The starting design is a nanobody of 113 residues, and the computation finds no confident way for it to sit on its target, a putative cytotoxic protein from Oxalobacteraceae. Every structure and outcome here is a prediction, not a measurement.

Target sequence: MVQIPKPVPSFLDSCDKIKVQGAQQVWASRDRNNYYTWDSLHGEIEGFDKRGRHLGAFHAQSGEQTKEAVKGRKINV

Starting nanobody: QVQLQESGGGLVQPGGSLRLSCAASGTISDNRPYGWYRQAPGKERELVASIFGANNTLYAESVEGRFTISRDNVKNTLYLQMNSLKPEDTAMYYCRDNTRGSWGQGTQVTVSS

Residues are numbered sequentially along each chain, not by an antibody scheme. Each trial mutates the best design so far, called the template.

## Trial 1

The mutation is F to T at position 52, in the binder's CDR2 loop, where the phenylalanine has no reliable contacts. How does it alter recognition of the target?

Result: Predicted recognition worsens. The smaller, polar threonine leaves the pose uncertain, so no contact explains the decline.

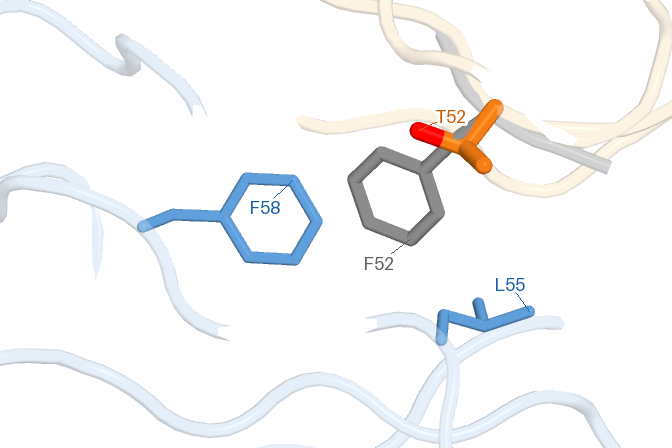
F to T at position 52 near target L55 and F58, with old side chains gray, new ones orange and target residues blue. In every panel, a dashed line is a polar contact in that particular model; the discussion ignores those that don't recur across predictions.

## Trial 2

The mutations are S to K at position 50 and N to L at position 56, in CDR2, and R to S at position 96, in CDR3. None of the old residues has a known partner. Do they improve complementarity?

Result: No, predicted binding worsens. The variant also lacks a dependable pose, and the three effects cannot be separated.

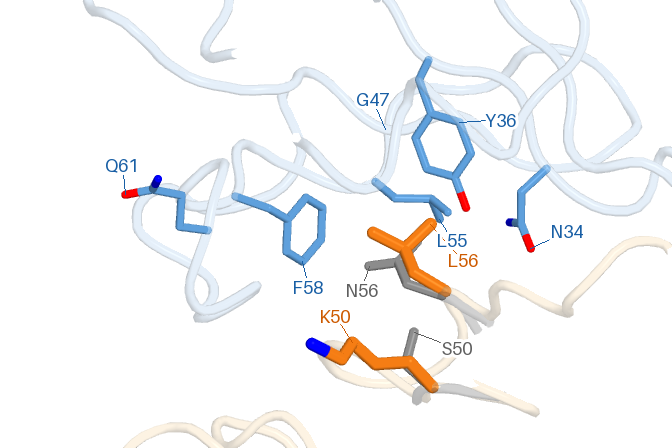
S to K at position 50 and N to L at position 56, with target N34, Y36, L55, F58 and Q61.

## Trial 3

N to W at position 31, in CDR1, joins S to R at position 50 and F to A at position 52, all on the unplaced starting design. Does the binder become less sticky toward the target?

Result: Yes, it is predicted to be less sticky. Despite the large new tryptophan and arginine, no clear interface emerges.

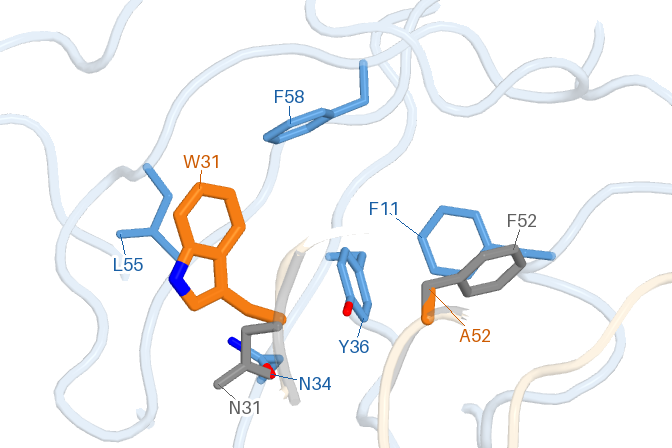
N to W at position 31 and F to A at position 52, with target F11, N34, Y36, L55 and F58.

## Trial 4

D to H at position 30, in CDR1, accompanies G to E at position 101, in CDR3. Neither old residue has established contacts. Does this variant retain less affinity than the template?

Result: Yes, its expected affinity is lower. Removing one acid and adding another leaves the placement unresolved, and the cause is unclear.

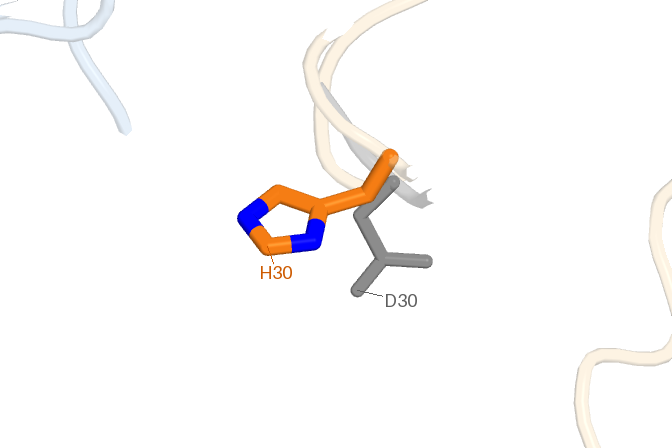
D to H at position 30, with no target residue close enough to draw.

## Trial 5

Suppose N to D at position 31 is introduced alone, replacing a CDR1 amide that has no known partner with an acid of similar shape. What happens to binding?

Result: It is predicted to improve, and this variant becomes the template. A pose now emerges in which binder D31 lies against target S14, C15, S29 and R30 and hydrogen bonds to the R30 backbone. A negative charge may suit the neighbourhood of that arginine, although aspartate forms no salt bridge to it.

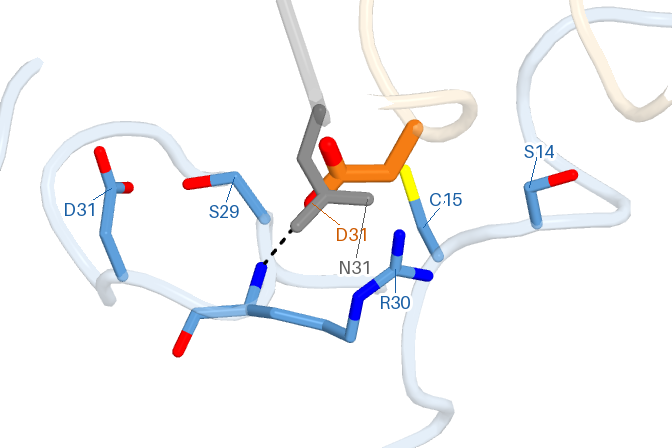
N to D at position 31, with target S14, C15, S29, R30 and D31.

## Trial 6

The mutations are R to Y at position 32, A to Y at position 54 and T to F at position 99, one in each CDR. Binder R32 forms a salt bridge with target D31 and a hydrogen bond with N34, while binder A54 only grazes target S14. Binder T99 rests on target F11 and F58 and hydrogen bonds to Y36. How does recognition change?

Result: Predicted recognition improves greatly, and all three mutations enter the template. Binder Y32 gives up the salt bridge but contacts and hydrogen bonds to target S29 and N34. Binder Y54 covers target S14 and hydrogen bonds to R30. Binder F99 spreads across target N34, G47 and the strand residues Y36, L55 and F58, a largely hydrophobic patch well suited to a ring. Framework contacts shift too, with binder Y37 gaining a hydrogen bond to target E64. The larger aromatic surfaces plausibly fill the interface better, but no single mutation can take the credit.

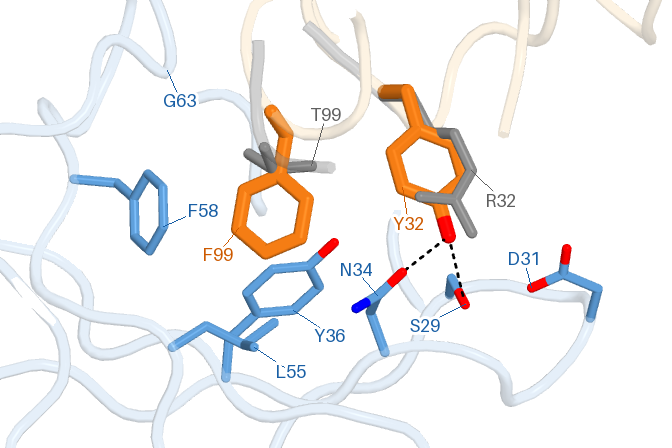
R to Y at position 32 and T to F at position 99, with target S29, D31, N34, Y36, L55 and F58.

## Trial 7

The mutation is F to L at position 52. In the template, this ring packs against target P9, S10, F11 and Q61. Does leucine improve complementarity?

Result: No, predicted binding is far worse. Leucine keeps only target F11, and the pose shifts, separating binder Y32 from target S29 and binder Y54 from target S14. In this template the ring seems to help hold the other contacts in place.

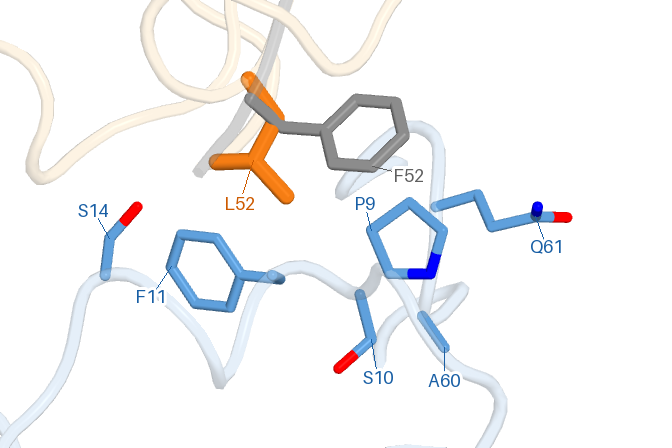
F to L at position 52, with target P9, S10, F11, S14 and Q61.

## Trial 8

F to L at position 52 now comes with Y to F at position 32 and L to F at position 58, in CDR2. Binder F52 has the contacts just described, Y32 hydrogen bonds to target S29 and N34, and L58 touches target Q61. Does the binder become less sticky?

Result: Yes, the prediction is much less sticky, with no trustworthy pose. Losing the tyrosine hydroxyl may contribute, but the leucine at position 52 is already costly alone.

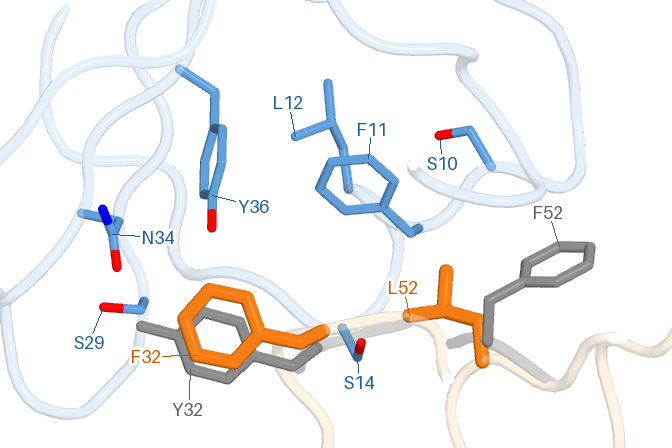
F to L at position 52 and Y to F at position 32, with target S10, F11, S14, S29, N34 and Y36.

## Trial 9

N to I at position 56 replaces a polar CDR2 residue that leans on target P9 with a branched hydrophobic one. Does the variant retain less affinity than the template?

Result: Yes, far less is predicted. Isoleucine keeps target P9 and reaches D13 and S14, but a nonpolar group probably suits those polar helix residues poorly. Binder D30 also loses its salt bridge to target R30 and its hydrogen bond to S14. Touching more residues need not mean a better fit.

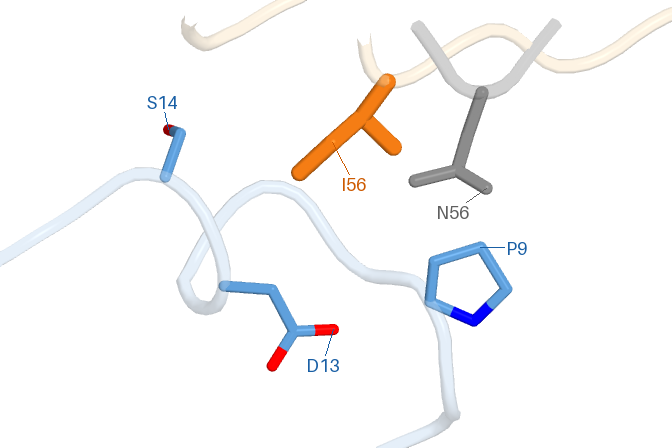
N to I at position 56, with target P9, D13 and S14.

## Trial 10

Suppose F to L at position 52 is paired with G to R at position 53. Binder F52 sits on target P9, S10, F11 and Q61, and G53 just brushes target S10, F11 and S14. What happens to binding?

Result: It is predicted to weaken sharply, and the pose becomes uncertain. Arginine may be too bulky so near the target helix, though its effect is not separated from the leucine's.

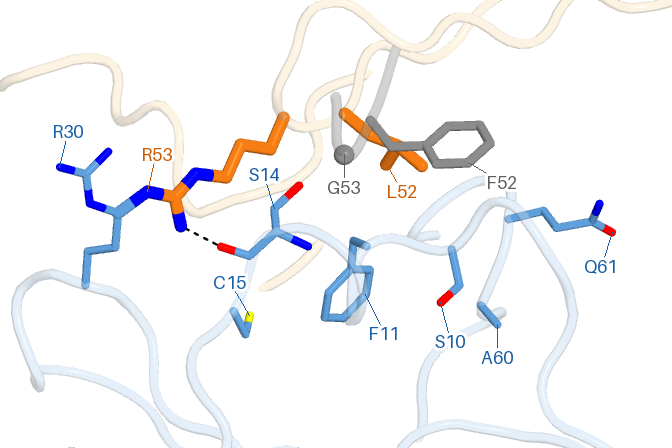
F to L at position 52 and G to R at position 53, with target S10, F11, S14, R30 and Q61.

## Trial 11

N to G at position 55 removes a CDR2 side chain that has no lasting contact with the target. How does this alter recognition?

Result: Predicted recognition worsens. Glycine makes no steady contact either, so any explanation is indirect, perhaps a change in the loop's shape or flexibility.

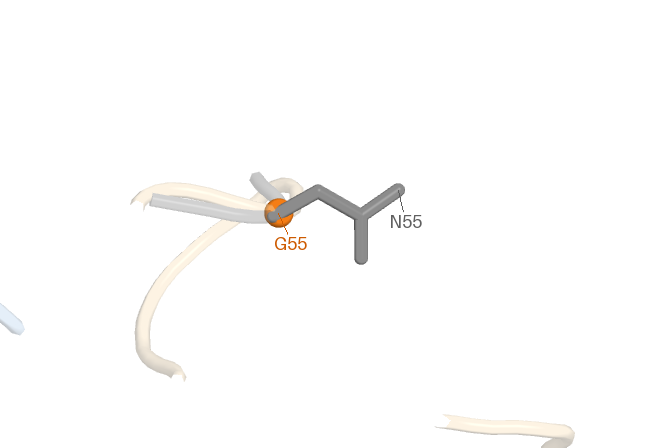
N to G at position 55, with no target residue close enough to draw.

## Trial 12

F to L at position 52 and N to G at position 55 now come together. Binder F52 touches target P9, S10, F11 and Q61, while N55 has no regular partner. Does the pair improve complementarity?

Result: Yes, predicted binding improves, and both mutations enter the template, although each loses alone. Binder L52 nestles against target S10, F11, Q61 and S62, and its backbone hydrogen bonds to S14. G55 still has no steady contact, but glycine permits unusual backbone angles and may let the loop seat the leucine. The gain comes even though binder D30 loses its salt bridge to target R30 and binder D31 approaches the like-charged target D31.

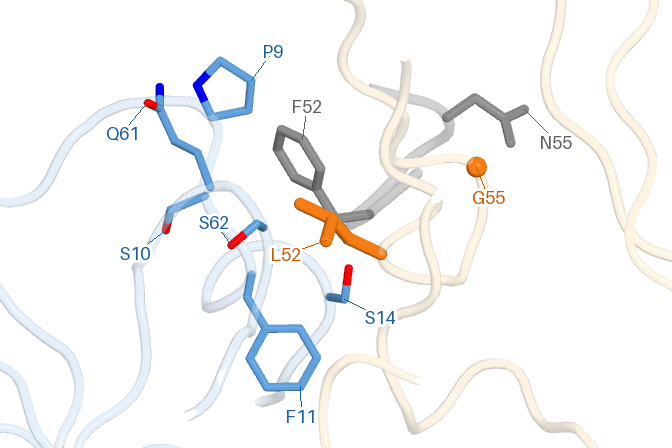
F to L at position 52 and N to G at position 55, with target P9, S10, F11, S14, Q61 and S62.

## Trial 13

D to N at position 31 and Y to A at position 54 restore two starting residues. Binder D31 touches target S29 and D31 and hydrogen bonds to the backbone of target R30 and D31. Binder Y54 lies on target S14 and R30. Does the binder become less sticky?

Result: Yes, it is expected to be far less sticky, and it no longer has a reliable pose. Any relief of charge repulsion fails to compensate, suggesting that at least one of these residues anchors the binder near target R30.

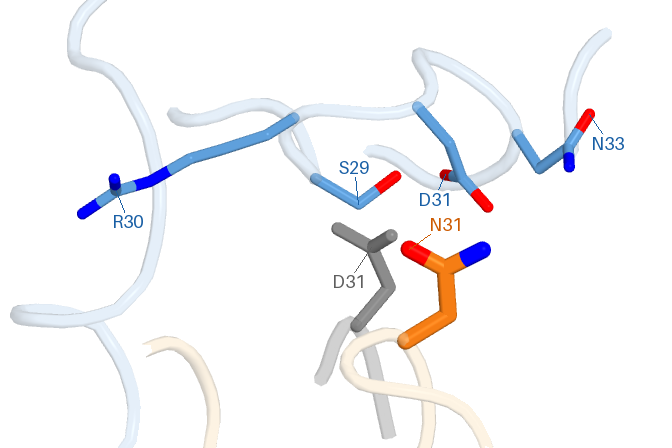
D to N at position 31, with target S29, R30, D31 and N33.

## Trial 14

The mutations are L to V at position 52, G to S at position 53 and Y to F at position 54. Binder L52 and G53 both make backbone hydrogen bonds to target S14. L52 also contacts target S10, F11, Q61 and S62, and Y54 contacts target S14 and R30. Does the variant retain less affinity?

Result: Yes, its modelled affinity is far lower. Binder V52 loses target S62 and the bond to S14, and F54 touches only target D13. Binder S53 hydrogen bonds to target S10, F11 and S14, yet this does not compensate. The loop probably sits less well as a whole.

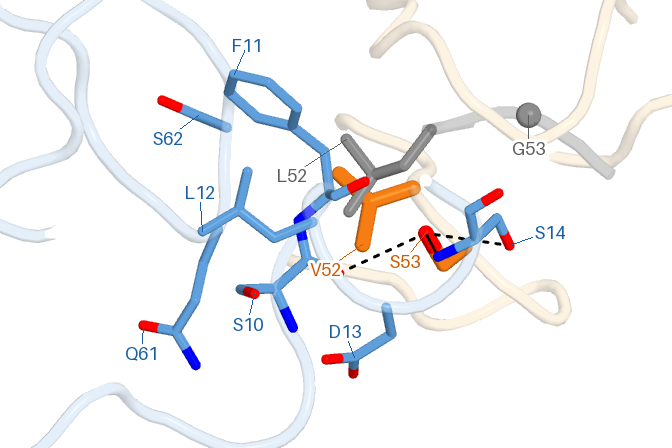
L to V at position 52 and G to S at position 53, with target S10, F11, D13, S14, Q61 and S62.

## Trial 15

Suppose L to V at position 58 shortens the side chain that touches target P9 and Q61. What happens to binding?

Result: Little change is predicted, and the template keeps leucine. Valine retains target Q61 but loses P9, suggesting that this proline contact contributes little.

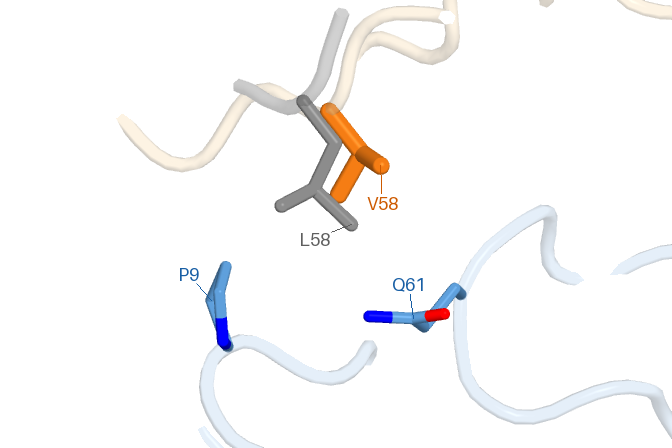
L to V at position 58, with target P9 and Q61.

## Trial 16

Y to S at position 32 keeps a hydroxyl but removes the ring from a residue that hydrogen bonds to target N34. How does this alter recognition?

Result: Predicted recognition is far worse. Serine still bonds to target N34, but neighbouring binder D31 changes partners, leaving target D31 for S14 and Y36. The ring's bulk may help position CDR1, which the hydrogen bond alone cannot do.

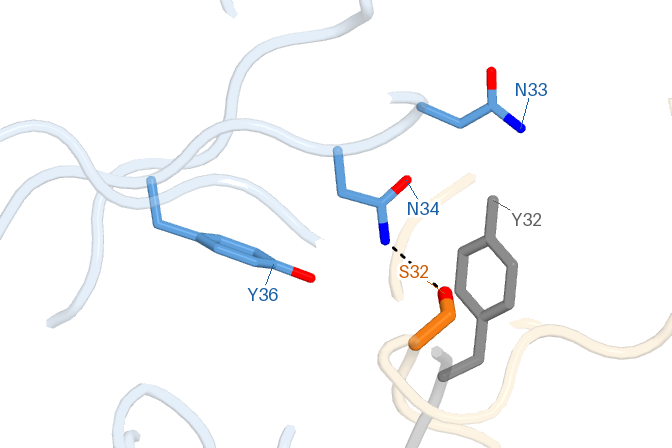
Y to S at position 32, with target N33, N34 and Y36.

## Trial 17

N to Q at position 56 lengthens an amide side chain by one carbon. In this template, the asparagine hydrogen bonds to target S14 and the backbone of S10. Does glutamine improve complementarity?

Result: No, predicted binding is far worse. Glutamine loses both bonds and merely touches target P9, while the backbones of binder L52 and G53 lose their bonds to target S14. Since isoleucine also fares badly here, the site seems to prefer a side chain that is both short and polar.

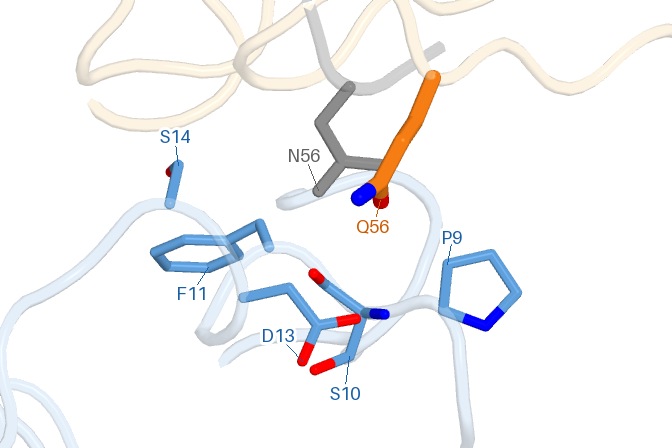
N to Q at position 56, with target P9, S10, F11, D13 and S14.

## The resulting design

The best design comes from trial 12. It carries D31, Y32, L52, Y54, G55 and F99, has a confident pose, and is predicted to bind far better than the start.

Final sequence: QVQLQESGGGLVQPGGSLRLSCAASGTISDDYPYGWYRQAPGKERELVASILGYGNTLYAESVEGRFTISRDNVKNTLYLQMNSLKPEDTAMYYCRDNFRGSWGQGTQVTVSS

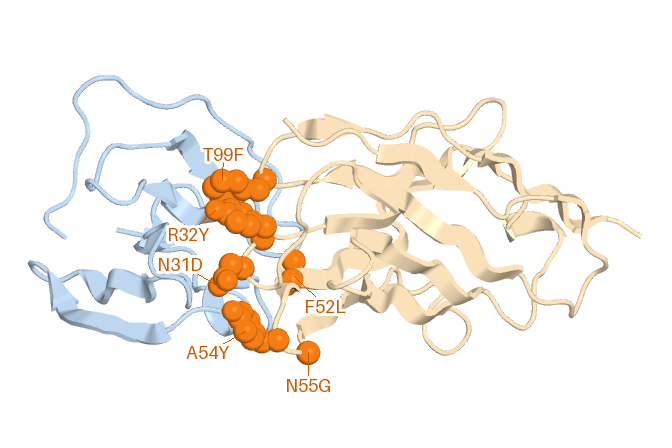
The final complex, with the target pale blue, the binder pale orange and side chains that differ from the start as orange spheres.

## What this target wants

The predictions favor a CDR2 fitted closely to target S10, F11 and S14. That means leucine at binder position 52 paired with glycine at 55, and a short, polar asparagine at 56. Glycine at 53 and tyrosine at 54 accompany the best fit, though neither is tested alone. Position 58 accepts leucine or valine.

In CDR1, they favor aspartate at 31, bonding to the target backbone around R30, and tyrosine at 32 beside target N34. In CDR3, the best design lays phenylalanine at 99 on target Y36, L55 and F58. Binder Y37 and R96 complete the interface with a hydrogen bond and a salt bridge to target E64.

The predictions argue against shrinking position 32 to serine, placing a longer or hydrophobic side chain at 56, reverting 31 and 54 together, or introducing either L52 or G55 without the other.